The target is malate dehydrogenase from Perkinsus marinus.

Target sequence: MTRDDLFSVYKQAGVFNPKKLLGVSLLDTIRAETFVSKELKTDVNKVTIPVIGGHAGVTIMPWFSHATPKVDFDESTLTALDNHVQGAGTDVVNAKAGAGSATLAMAYAAAEFVEVVIRGMHGEQASASTFFNEPYGDVQYFSYLCDFGPEGVSKIHPIEGLSEHEAGRLQEVITKLKVDVQRGIDFANKQE

Starting minibinder sequence: MKIAVTIYFGNIKIVITKDGDDFFIDLPLTDDKKPEIELDEENKKKLAELILRAVEKLEEEEQ

Folding the sequences together gives this model.
Amino acid sequence: MTRDDLFSVYKQAGVFNPKKLLGVSLLDTIRAETFVSKELKTDVNKVTIPVIGGHAGVTIMPWFSHATPKVDFDESTLTALDNHVQGAGTDVVNAKAGAGSATLAMAYAAAEFVEVVIRGMHGEQASASTFFNEPYGDVQYFSYLCDFGPEGVSKIHPIEGLSEHEAGRLQEVITKLKVDVQRGIDFANKQE
Amino acid sequence: MKIAVTIYFGNIKIVITKDGDDFFIDLPLTDDKKPEIELDEENKKKLAELILRAVEKLEEEEQ
């Protein structure tokens, strides 16, 4: 069962609202912020980096050009950071083989994400990355940096100003994500 | 079979579903009404505890 099957199942049930059904990308954002803060030797609370693209594996992409503070990493550092973010889910699973901390990390990320969405519903300035049904080109589901309001997603930040590194990564992400998203749609359409 | 855990937090209904290692959240705050509960420190702790229980429940059901 792929992640895209869940979106398709909700759509078939007639309860789908694309502004309200949100994938939690905050764990990937927290991972990116953590890795960058170590590279900058600064407090993680002072670093903000959204993620875009998908949610799993090679389709997760940190948006370094949108980072606060601004970062100026060489290509080898950017590649290493991309790899750490993409592999962190696997690292957590491997570490869980006797620890059990993955459940707490997931709960923390989910709670943080819900708090962001609720703050947006109260009218506060609240943003986070989320994976949902908003097409990027011909890819039906994509992760964006979003603002939140009473209806869920109230603003989708345009993906612009990418570095050459990021533009190349984005093309790789789109290629893989098209296949994964379409497989989920096809699978859900065949279930009755 | 897919399962969801529903949390009620004031007038906010939070539906959490797990698919693999990912969580998906449906926050149907209907009719454009504002949340009734403010996120002060006490309510943030209550929310986090409810979310933790939901995540634990979803992971338990996969075993």

Every structure and binding outcome here comes from computation, not from experiment.

The first variant carries E38R, at a binder loop glutamate that only grazes target H122. Under E38R, predicted binding is essentially unaffected. The arginine forms a salt bridge with target E124, but the pose shifts and binder I25 loses touch with target F113 and V114. These changes may cancel out, and the starting design remains the current lead.

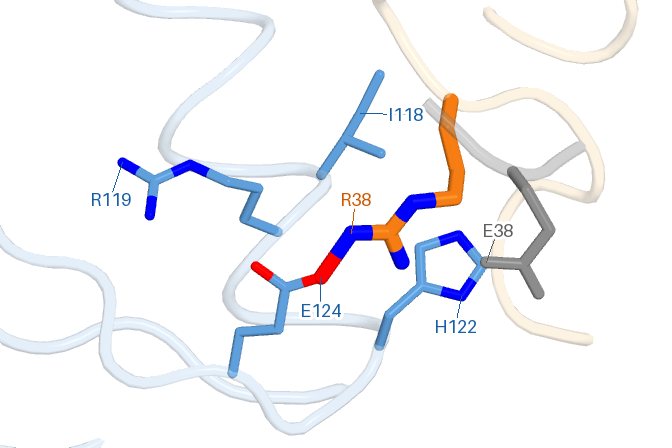
Close-up of E38R near target I118, R119, H122 and E124, with the old side chain gray, the new one orange and target residues blue. In every panel, a dashed line is a polar contact in that particular model; the text counts only contacts that most of the models share.

F23Y alters the binder's third strand, where F23 makes a backbone hydrogen bond with target V24 and rests against V24 and M106. The predicted binding call is a gain, and this variant becomes the current lead. Tyrosine keeps the same contacts. Its ring presumably preserves the hydrophobic fit, but the contacts do not reveal what the hydroxyl adds.

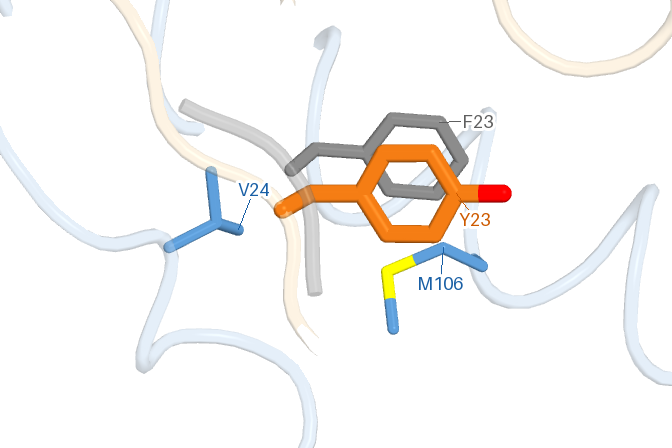
Close-up of F23Y with target V24 and M106.

Next door, D22R replaces a binder aspartate that lies against target H55 and hydrogen-bonds to it. Of the two designs, the current lead is predicted to bind far better. The arginine finds no stable partner, the pose shifts, and binder Y23 loses its backbone bond to target V24. A long, positive side chain may fit poorly so near target R3 and H55, unsettling the strand.

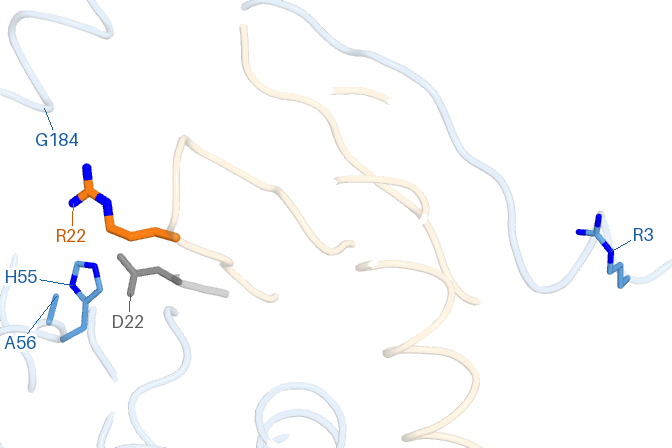
Close-up of D22R with target R3, H55, A56 and G184.

E56D shortens a glutamate in the binder's helix that makes only glancing contact with target T103. Grafting it onto the current lead loosens the predicted grip. Aspartate is just as marginal a contact, while binder F24 trades target L22 for F7 and binder L39 loses target E115. Aspartate favors helices less than glutamate does, which may matter more than anything it touches.

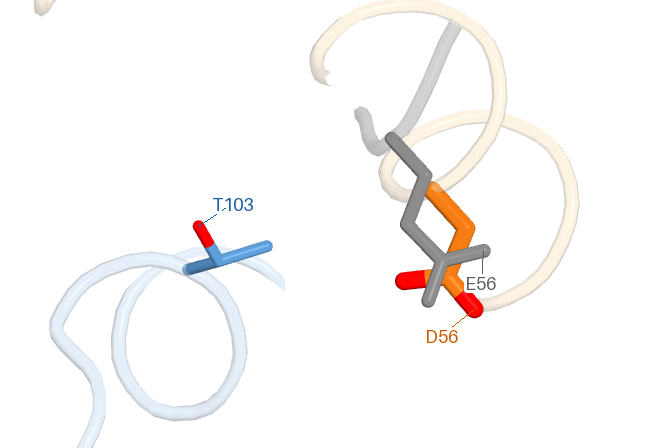
Close-up of E56D with target T103.

I25E changes a residue of the binder's third strand that bonds through its backbone to target L22 and nestles against V24, F113 and V114. The variant is annotated as sharply lowering predicted affinity and is set aside. It yields no reliable model of the complex, so its contacts cannot be read. The likely cause is the cost of burying a charge among hydrophobic side chains.

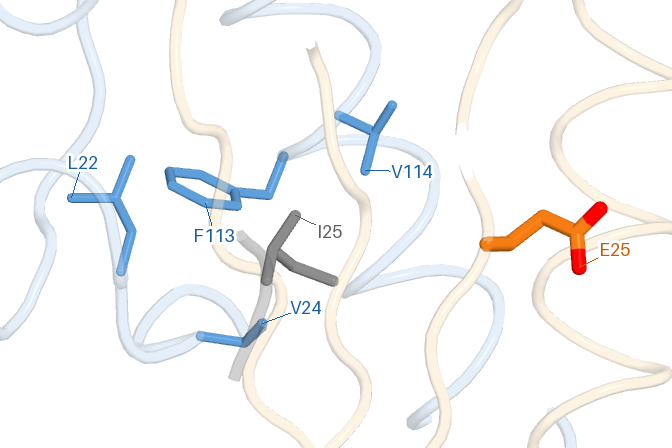
Close-up of I25E, laid onto the earlier design's pose, with target L22, V24, F113 and V114.

I25W puts a large aromatic ring in place of the same isoleucine, beside target V24, F113 and V114. Under I25W, modelled binding is worse. The pose shifts: tryptophan's backbone pairs with target V24 instead of L22, and it sits against V24, M106 and A110. Binder D22 also loses target H55. The ring seems too bulky for the original site, so being hydrophobic is not enough.

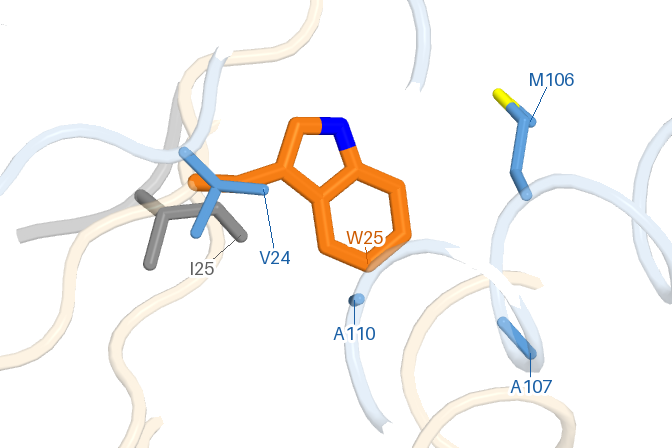
Close-up of I25W, with the old binder laid onto the new pose, showing target V24, M106, A107 and A110.

F9L lies in the binder's first strand, where phenylalanine leans on target I118. The predicted binding call is no real change, so the current lead stays. Leucine scarcely reaches I118, while binder F24 picks up target F7 and F131. Either the ring's contact is worth little or these gains make up for it.

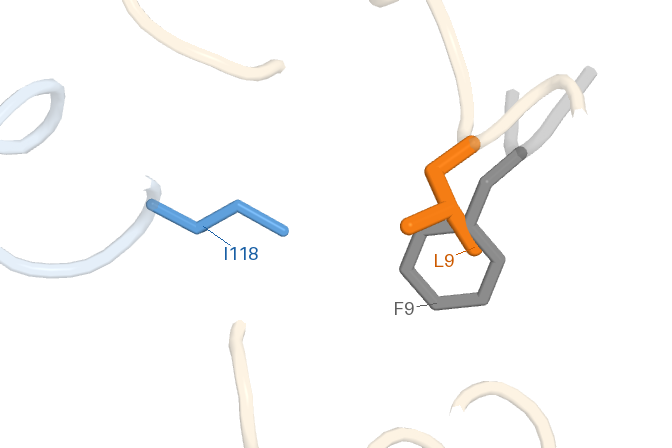
Close-up of F9L with target I118.

L39M swaps a binder loop leucine that touches target E115 and I118. Neither this variant nor the current lead is the clearly better binder in the prediction, and L39 is kept. Methionine retains both contacts and adds target R119, including a backbone hydrogen bond. Elsewhere, binder K44 gains a salt bridge with target E115, but binder F24 slips off target L22. The site appears to accept either hydrophobic side chain.

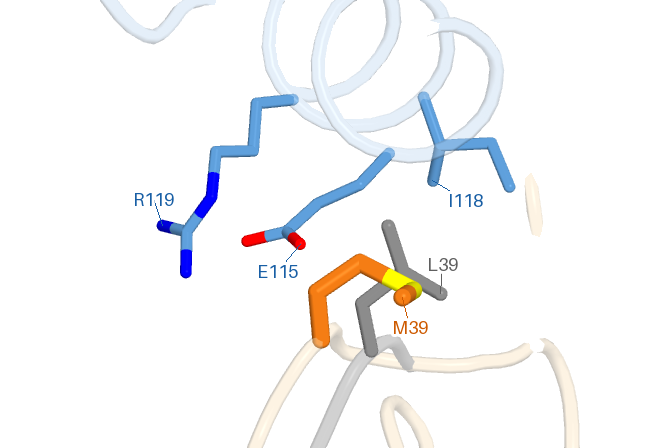
Close-up of L39M with target E115, I118 and R119.

E38H returns to the binder glutamate at the fringe of target H122. Grafted onto the current lead, it weakens the computed hold on the target. Histidine does settle against H122, but the pose shifts and binder Y23 loses both its backbone bond and its packing with target V24. A contact gained in the loop probably cannot repay the damage to the strand pairing.

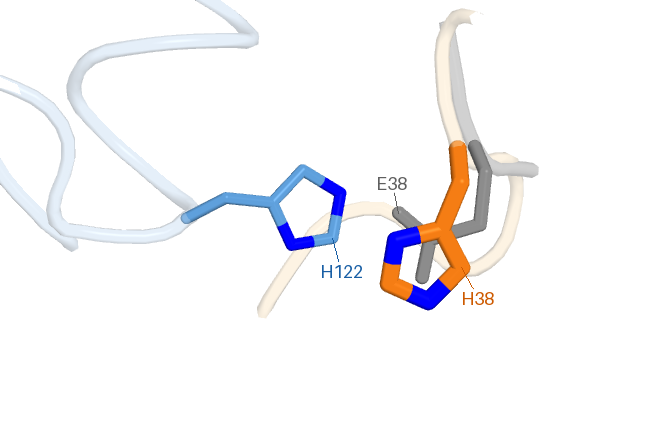
Close-up of E38H with target H122.

K2Q removes the charge of a lysine near the binder's N-terminus that touches target L6. The variant is annotated as preserving predicted affinity and is not carried forward. Glutamine only brushes L6, which suggests that this peripheral contact contributes little.

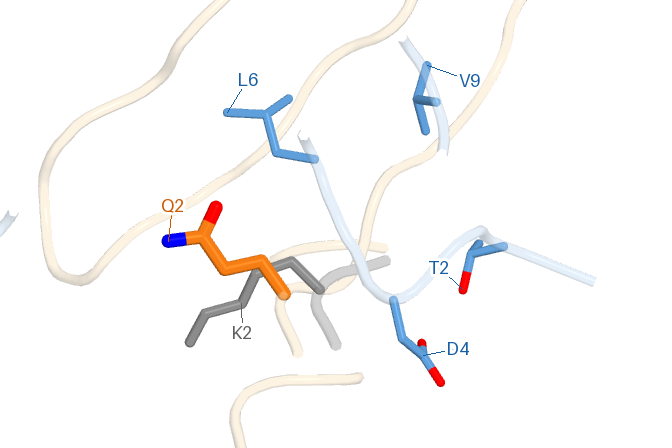
Close-up of K2Q with target T2, D4, L6 and V9.

F9I tries a branched side chain in place of the binder phenylalanine that meets target I118. Under F9I, expected binding is about the same, and F9 stays. The pose shifts, leaving isoleucine away from I118 and in faint contact with target M1, while binder F24 gains target F131. Together with F9L, this suggests that an aromatic ring is optional here.

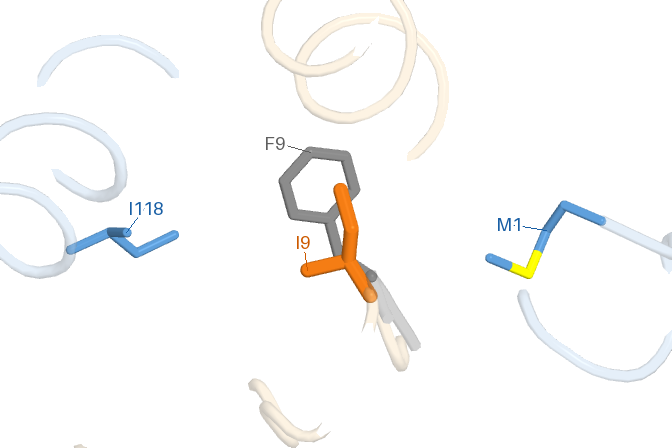
Close-up of F9I with target M1 and I118.

T17S trims a methyl group from a threonine in the binder's second strand that contacts target L6. The computed binding call is no appreciable change, and the current lead stands. In a shifted pose, serine lies against target F16 instead. One modest contact seems to substitute for another.

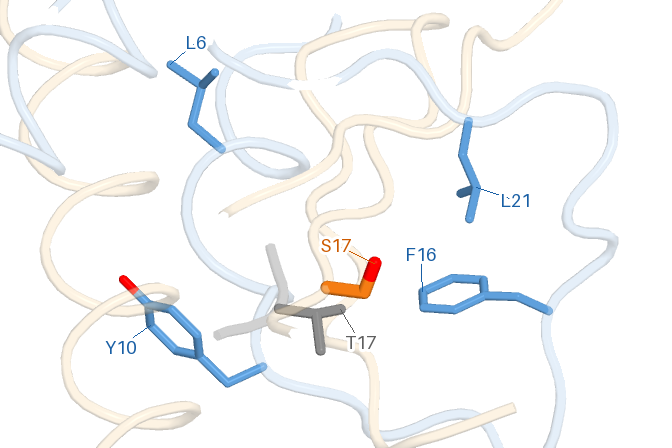
Close-up of T17S with target L6, Y10, F16 and L21.

D22G removes the side chain of the binder aspartate that hydrogen-bonds to target H55. Between the current lead and this variant, the prediction favors neither, so D22 is retained. Glycine loses the bond and hardly meets H55, while binder D19 gains target L6 and binder F24 gains target F7 and F131. The bond thus looks dispensable, and the D22R penalty more likely reflects arginine's size or charge.

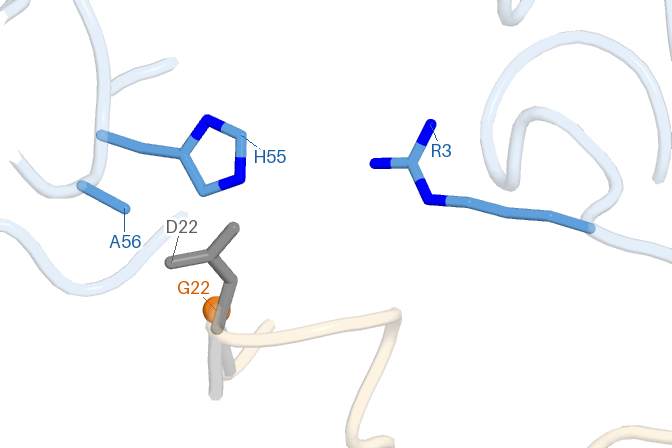
Close-up of D22G with target R3, H55 and A56.

I25V shortens by one carbon the binder isoleucine that pairs with target L22 and touches V24, F113 and V114. Grafting it onto the current lead tightens the predicted grip, and this variant, carrying F23Y and I25V, takes over. Valine gives up V24 but keeps the backbone bond, F113 and V114. Binder I12, F24 and L27 gain contacts with target M121, F131 and I118, respectively. A smaller side chain that still suits a strand may let its neighbors seat more closely.

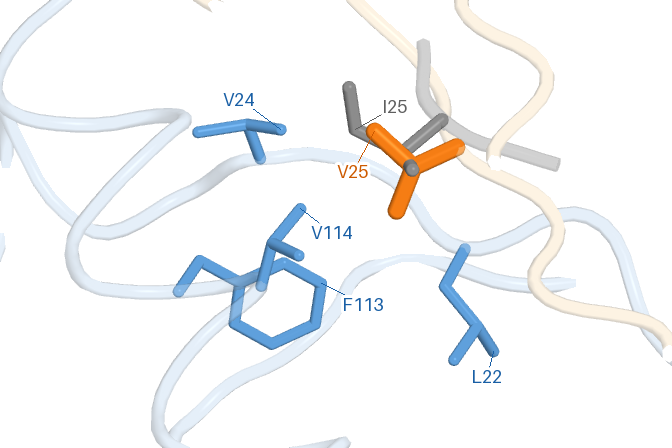
Close-up of I25V with target L22, V24, F113 and V114.

A48R lengthens an alanine in the binder's helix that just skims target A111. The variant is annotated as leaving predicted affinity about level and is not adopted. Arginine lies against A111 and forms a salt bridge with target E115, while binder L47 loses its contact with E115. That exchange, or the weakness of salt bridges exposed to water, may explain the tie.

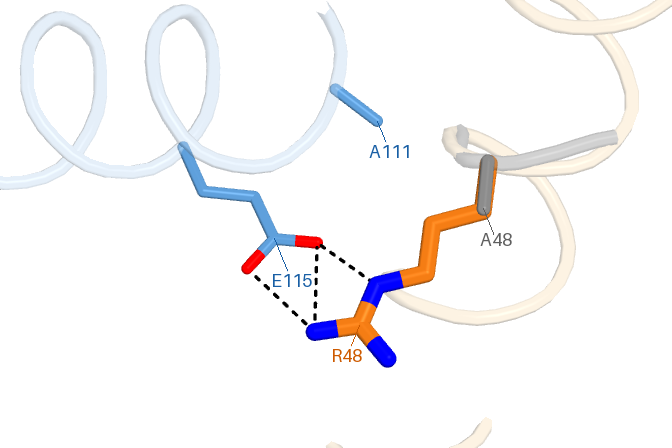
Close-up of A48R with target A111 and E115.

D22R is now tested on the lead that carries V25, where the binder aspartate still hydrogen-bonds to target H55. Under this mutation, predicted binding is far worse. The binder adopts a different pose, and arginine again has no lasting contact with the target. The repeat supports the inference that arginine itself is a poor fit at this end of the strand.

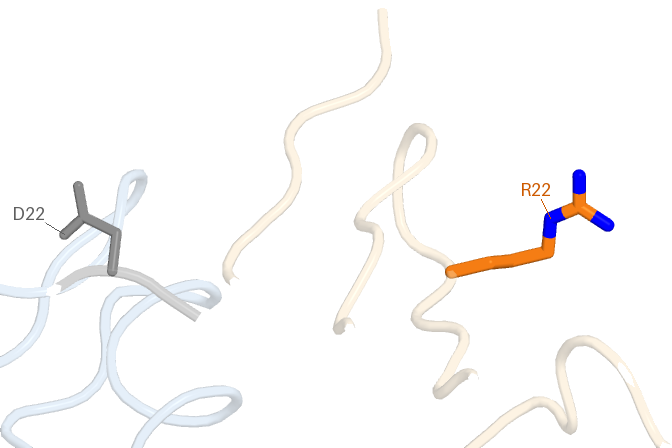
Close-up of D22R with the old binder laid onto the new pose, where no target residue is near enough to be drawn.

The best design overall carries F23Y and I25V. It has a confidently modelled interface and is predicted to bind far better than the starting design.

Final sequence: MKIAVTIYFGNIKIVITKDGDDYFVDLPLTDDKKPEIELDEENKKKLAELILRAVEKLEEEEQ

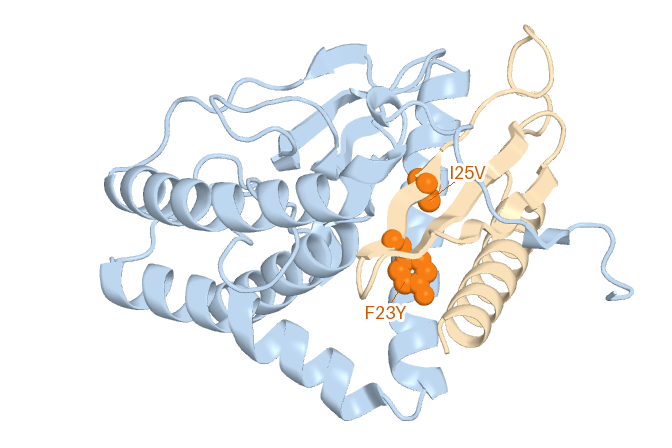
The final complex, with the target pale blue, the binder pale orange and the side chains that differ from the start as orange spheres.

The predictions favor a binder that lays a strand alongside the target's, with backbone bonds from binder positions 23 and 25 to target V24 and L22. At 23, against target V24 and M106, tyrosine is preferred to phenylalanine. At 25, against target F113 and V114, a small, branched hydrophobic residue does best. Between them, binder F24 covers target L21, L22, G23 and F131.

Around this strand, the models place hydrophobic side chains over the target's helical surface: binder L47, I51, L52 and V55 along target L104 to V114, and binder I12, L27, L29 and P35 around target V117 to H122. These positions were not varied, so their ideal side chains are unknown. Binder positions 2, 9, 17, 39 and 48 tolerate the mutations tried, and new salt bridges at 38 or 48 bring no predicted gain.

The predictions argue against glutamate or tryptophan at binder position 25, arginine at 22, histidine at 38 and aspartate at 56. Above all, they favor keeping the strand pairing intact over adding contacts at the rim.